# Reading mutations in a minibinder against RNase P subunit p30

The starting design is a helical minibinder of 93 residues that rests its first two helices, and the loop between them, against RNase P subunit p30 from Mucorales. Every structure and effect described here is a prediction, with no binding measurements behind it.

Target sequence: MIYDFNIPYPNNSDATELQRIEKILDRLDSFKNNSVVALNLSMEGNLADVKPIAPVAPQKFIHMQQLTRVTLLIEDSKKNYQLAASSAYPKIDILAVRPTNFDICKHACQTLEVDLISLDLAKTKALPGFVAAQVAVNRGIFFEICYSQSFRDPNKRFLFFNNVKRLVEVTRGHNLIFSSEAMRALDIRRPADLRILGAMFGMTHDQVETTVTVNYSKLLKRSETRKLTYNATIALDKSQLFAEPLALKGDTSFSLKRKETSQSESKRAAKRNKGQKQIK

Starting design: MRRKNLNEPDGLEELLNGLYFLFVGVDRTEEQSELLLRIIEILNRLRREGRRMSREHRELVEEFLRSMIEEYREIGDYERAREAEELLREVRR

The two are predicted to dock like this:
Amino acid sequence: MIYDFNIPYPNNSDATELQRIEKILDRLDSFKNNSVVALNLSMEGNLADVKPIAPVAPQKFIHMQQLTRVTLLIEDSKKNYQLAASSAYPKIDILAVRPTNFDICKHACQTLEVDLISLDLAKTKALPGFVAAQVAVNRGIFFEICYSQSFRDPNKRFLFFNNVKRLVEVTRGHNLIFSSEAMRALDIRRPADLRILGAMFGMTHDQVETTVTVNYSKLLKRSETRKLTYNATIALDKSQLFAEPLALKGDTSFSLKRKETSQSESKRAAKRNKGQKQIK
Amino acid sequence: MRRKNLNEPDGLEELLNGLYFLFVGVDRTEEQSELLLRIIEILNRLRREGRRMSREHRELVEEFLRSMIEEYREIGDYERAREAEELLREVRR
Repeated sequence: MIYDFNIPYPNNSDATELQRIEKILDRLDSFKNNSVVALNLSMEGNLADVKPIAPVAPQKFIHMQQLTRVTLLIEDSKKNYQLAASSAYPKIDILAVRPTNFDICKHACQTLEVDLISLDLAKTKALPGFVAAQVAVNRGIFFEICYSQSFRDPNKRFLFFNNVKRLVEVTRGHNLIFSSEAMRALDIRRPADLRILGAMFGMTHDQVETTVTVNYSKLLKRSETRKLTYNATIALDKSQLFAEPLALKGDTSFSLKRKETSQSESKRAAKRNKGQKQIK
Repeated sequence: MRRKNLNEPDGLEELLNGLYFLFVGVDRTEEQSELLLRIIEILNRLRREGRRMSREHRELVEEFLRSMIEEYREIGDYERAREAEELLREVRR
């Protein structure tokens, strides 16, 4: 299985941009393995303004699953506080944020209900500190290493490399994924090369293997839980409108059942996944 | 700029960064990739321990760099060939 959750998707889908993406997908498909990719629309502003993300030549890429992703470019901590209020929230397969500075990154780690924190590692401003990174890891949020960021400006390659190593340190190598952020087919690297990249960044063998395999599945499971939780909340709110007058605030069956069931299922799923890996 | 000895503990980071640049340039044979991975694991260990490269470690790095220089010249990537040649010269100091 090949994963790449950051294939840049343009705001303007003219024929030139679609052809560029198709060439990138051709490169991934040439590795002759099943793949899961995410078409990533980067945007500023309100999630409610998200444009449609359509699959690229899906009849051609029959062994590739094309997910939708939105990356919110966040400059101000007061924006996007209510991500879950948007009707687009449950429709996006992967919801990511790209903080522009340390304080925004800390806010994303501690508070934002997202799947993935995407960083511009060719810059120095937005790396999380150890405490913030551990909070994000404990919340089940992932960090992304977009390795093509080092290809665009040779003067930034040492900065990128050092920032990745620091990210690995503050996360303790947990909850990391590799993505290309490729603008050209030649930016795509083979799965074997990603293992070499991980070693260059100071990751242990086990950290690299988790990063290139299991963490993508865990991220997708988090995304599905996010979407299901939103949908369950909406259904329950409609039930409350029809079932009880607003003056009856003692409806505890609604609150208690959801909390206990959700917590128990989460613990069982984590245990089973861990046991299955140890057997292999 | 080239004042650090790449074999000493304080030069190993610069060596690793130079190898990173070469990695992003071209696909490699399985044999070249295995050699590179072995070198990186050695460098990471030496950096953690604050140790310099031995002669045997240096010979592995030189073997890899010569293999990559030949490859870059064959495919016409003369910029990366020059970078690899410079890195090889620095390792030999």

On binder helix 1, Leu16, Tyr20 and Phe23 cover a hydrophobic patch that includes target Phe161, Ile196, Leu197 and Met200. Leu36 and Ile40 reach the same patch from helix 2. Charged residues line the rim, where binder Glu13 pairs with target Lys165 and binder Asp27 pairs with target Arg27 and Arg190.

Each mutant is built on, and compared with, the best design so far, called the incumbent.

## F21E

Phe21, on binder helix 1, lies against target Arg157. What happens when its aromatic ring gives way to an acidic side chain?

Predicted affinity increases, and this mutant becomes the incumbent. Glu21 still rests on Arg157 and now forms a salt bridge with it. The charge pair is the obvious explanation, but the gain may simply come from putting a polar side chain where a greasy ring met a charged surface.

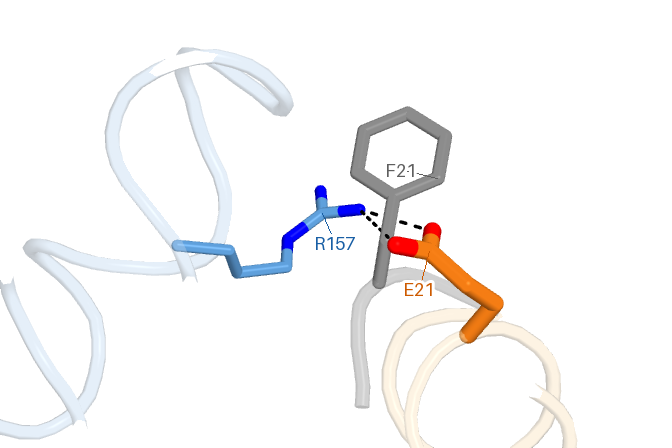
F21E beside target Arg157, with the old side chain in gray, the new one in orange and the target in blue. In every panel, a dashed line is a polar contact in that particular model; the text goes by what most predictions agree on, which may be fewer bonds.

## S33D

Ser33, on binder helix 2, makes a hydrogen bond to target Asp193. How does aspartate fare in its place?

The mutation is expected to reduce affinity, so serine stays. Asp33 only grazes target Ala192 and Ile196, while binder Phe23 loses its contacts with target Asp193 and Leu197. Repulsion between the two aspartates probably unsettles the neighboring packing.

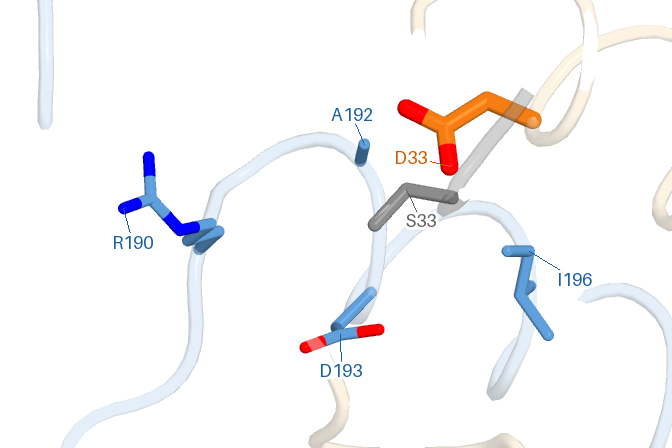
S33D with target Arg190, Ala192, Asp193 and Ile196.

## N17Y

In the incumbent, Asn17 of helix 1 touches target Phe158. What does a much larger tyrosine do here?

Predicted affinity is higher, and N17Y is carried forward. Tyr17 lies against both Phe158 and Phe161 of the target and hydrogen-bonds to the backbone of Phe158. Binder Leu16 and Tyr20 also pick up hydrophobic contacts. Tyrosine likely suits this spot because it offers a ring to aromatic neighbors and a hydroxyl to the main chain.

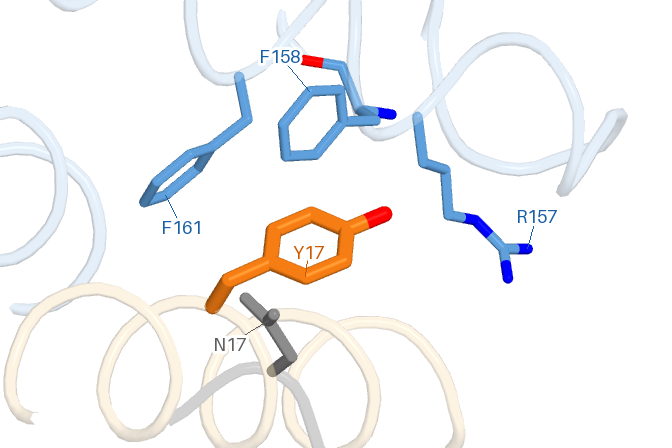
N17Y with target Arg157, Phe158 and Phe161.

## L19S

Leu19, on binder helix 1, only brushes target Met200. Does it matter if this residue becomes a small, polar serine?

Predicted affinity decreases, and the incumbent keeps its leucine. Ser19 brushes Met200 just as lightly, so the interface contacts do not explain the drop. One possibility is that leucine supports the binder's own fold, since it favors helices and fills hydrophobic space better than serine.

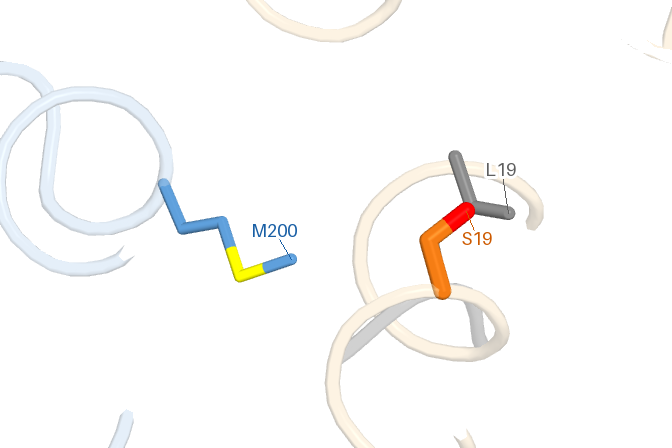
L19S near target Met200.

## R28L

Arg28, in the loop between the binder's first two helices, forms a salt bridge with target Asp193. What follows from trading it for an uncharged leucine?

The trade is expected to enhance affinity, giving a new incumbent. Leu28 itself makes only glancing contact with target Asp193 and Ile196. Nearby, however, target Arg189 gains a salt bridge with binder Asp27, along with packing and a backbone hydrogen bond involving binder Phe23. The benefit seems indirect, with leucine letting this stretch of the binder settle against Arg189.

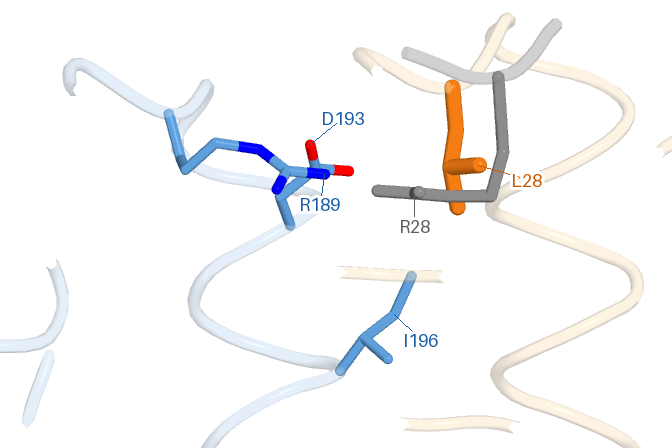
R28L with target Arg189, Asp193 and Ile196.

## L12F

Leu12, on binder helix 1, has no consistent contact with the target. Does a bulkier phenylalanine change anything?

Predicted affinity stays about the same, and the mutation is not kept. Phe12 finds no lasting partner either, presumably because the position lies too far from the target.

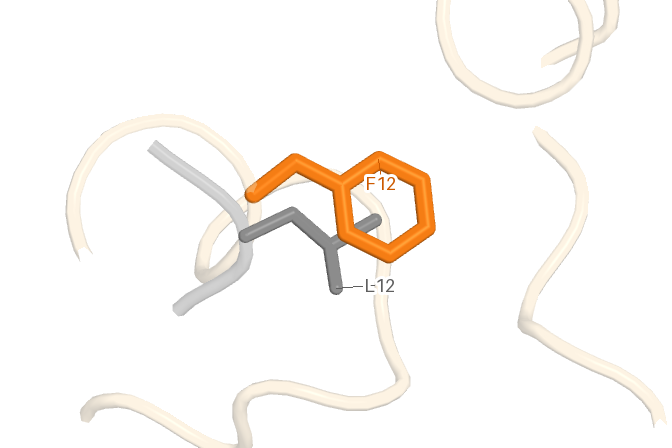
L12F, with no target residue close enough to be drawn.

## S33A

Binder Ser33 is again modelled with its hydrogen bond to target Asp193. What if alanine takes the hydroxyl away?

There is little change in predicted affinity, and serine remains. Ala33 merely skims target Asp193 and Ile196, which suggests that the hydrogen bond is worth little. The earlier cost of aspartate therefore more likely reflects added charge or bulk than a missing bond.

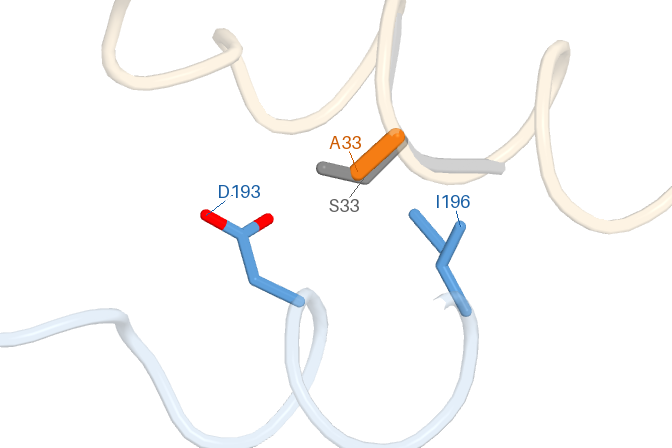
S33A with target Asp193 and Ile196.

## E13R

Glu13, on binder helix 1, forms a salt bridge with target Lys165. How does the design respond when arginine reverses the charge?

Predicted affinity is essentially unchanged, so the incumbent stands. Arg13 sits near the like charge of Lys165 but makes a hydrogen bond to target Asn162. The new bond may offset the lost pairing, or both may count for little at the rim, where water screens charges.

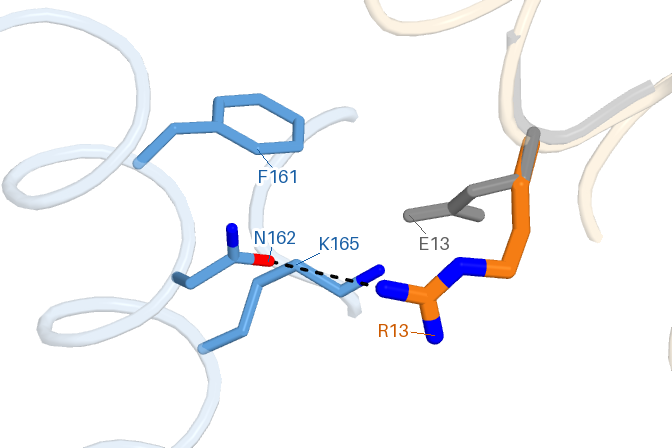
E13R with target Phe161, Asn162 and Lys165.

## L28Y

Leu28, in the binder loop, lightly touches target Asp193 and Ile196. What comes of placing a tyrosine there?

Predicted affinity is lower, and leucine is retained. Tyr28 makes a backbone hydrogen bond with target Arg190, but the salt bridge between binder Asp27 and target Arg189 disappears. That bridge is present with leucine and absent with both arginine and tyrosine, so position 28 may act mainly through the shape it gives the loop.

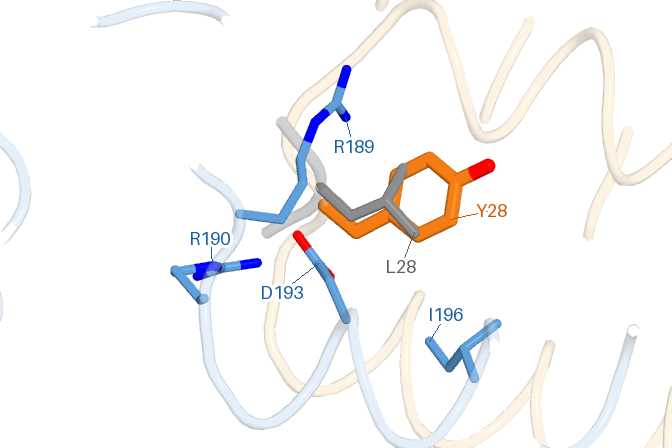
L28Y with target Arg189, Arg190, Asp193 and Ile196.

## E34S

Glu34, on binder helix 2, has no regular partner on the target. What is the effect of shortening it to a neutral serine?

Predicted affinity holds roughly level, and the incumbent is unchanged. Ser34 also makes no lasting contact, so neither length nor charge appears to matter much here.

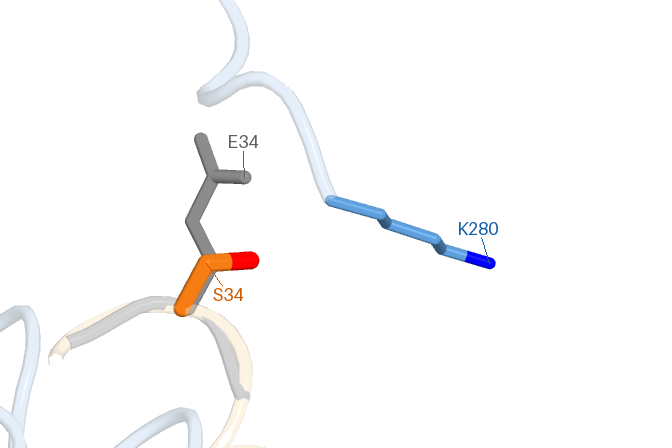
E34S with target Lys280.

## L16I

Leu16, on binder helix 1, nestles against target Phe161 and Met200. Does isoleucine, with the same atoms branched closer to the backbone, behave any differently?

It is expected to enhance affinity, and the mutant takes over as incumbent. Ile16 keeps the contact with Met200 but no longer packs against Phe161, so the contacts alone do not account for the gain. Its shape may simply fit better between the target and the surrounding binder side chains.

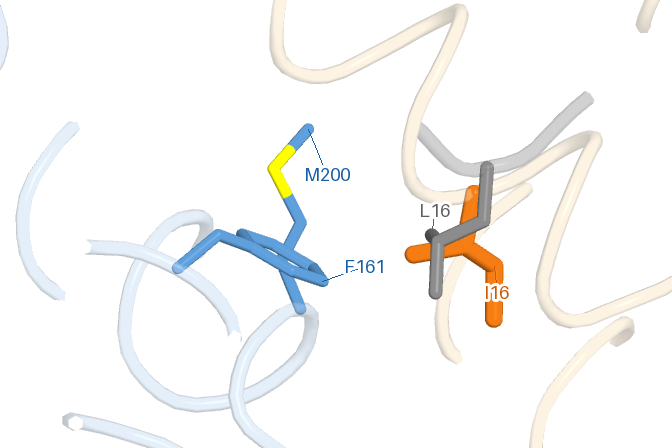
L16I with target Phe161 and Met200.

## E21Q

Binder Glu21 lies along target Arg157 and forms a salt bridge with it. What happens with glutamine, which is similar in shape but uncharged?

Predicted affinity is about equal, and glutamate stays. Gln21 has no persistent target contact, and binder Tyr20 also loses touch with Arg157. Since the salt bridge can go without evident cost, the gain from F21E probably owes more to replacing phenylalanine with a polar residue than to charge pairing.

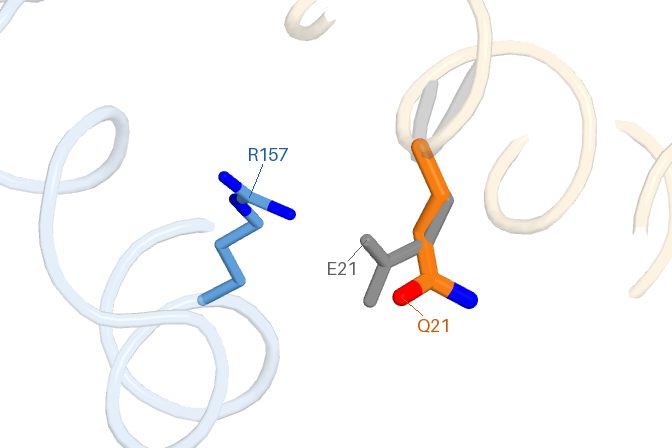
E21Q beside target Arg157.

## I16Y

Binder Ile16 rests on target Met200. How does a tyrosine ring fare on this part of the hydrophobic patch?

Predicted affinity decreases, so isoleucine is kept. Tyr16 still reaches Met200, but binder Phe23 and Leu36 both lose that residue, and binder Tyr20 parts from target Phe201. The larger ring likely crowds the patch and displaces its neighbors.

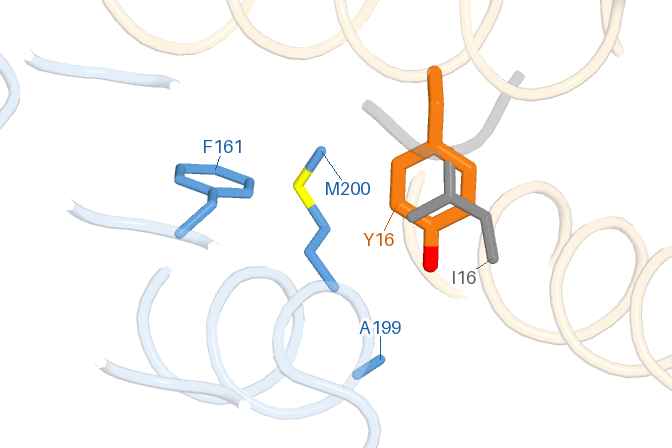
I16Y with target Phe161, Ala199 and Met200.

## R80Y

Arg80, on binder helix 4, sits close to another positive residue, target Arg157. What does replacing it with a neutral tyrosine do?

Predicted affinity hardly moves, and the mutation is set aside. Tyr80 hydrogen-bonds to Arg157, while binder Phe23 loses its backbone hydrogen bond with target Arg189. These changes may cancel, or the original repulsion may be weak.

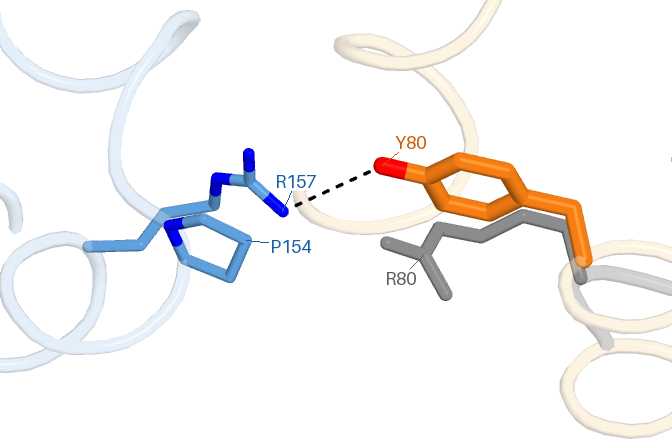
R80Y with target Pro154 and Arg157.

## The final design

The best design in the series carries L16I, N17Y, F21E and R28L. Its predicted affinity is far higher than that of the starting design, and its interface is modelled with confidence.

Final sequence: MRRKNLNEPDGLEELIYGLYELFVGVDLTEEQSELLLRIIEILNRLRREGRRMSREHRELVEEFLRSMIEEYREIGDYERAREAEELLREVRR

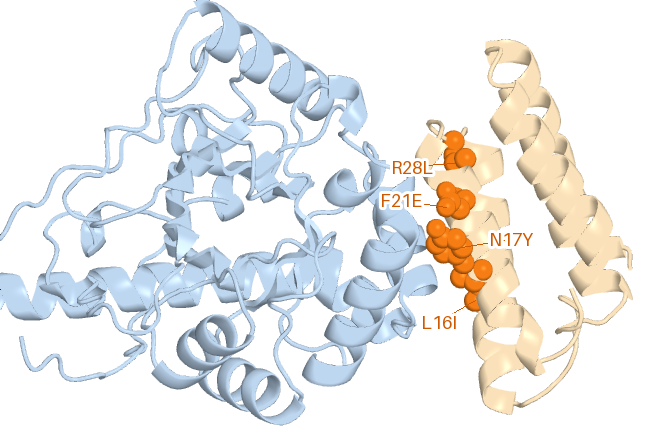
The whole final complex, with the target in pale blue, the binder in pale orange and the side chains that differ from the start as orange spheres.

## What this target wants from a binder

The predictions favor a closely fitted hydrophobic face over target Met200 and its neighbors, supplied by binder Ile16, Tyr20, Phe23, Leu36 and Ile40. At binder position 16, isoleucine ranks above both leucine and tyrosine. Position 17 favors a tyrosine that can lie on target Phe158 and Phe161 while bonding to the backbone.

At the rim, the models prefer polar glutamate or glutamine to phenylalanine at binder position 21. They favor leucine at position 28, apparently because it lets binder Asp27 pair with target Arg189. The salt bridges from binder positions 13 and 21 seem replaceable, and positions 12, 34 and 80 tolerate the mutations tried.

The predictions argue against tyrosine at binder position 16 or 28, arginine at 28, and serine in place of Leu19. Position 33, which faces target Asp193, is best kept small and neutral, with serine or alanine favored over aspartate.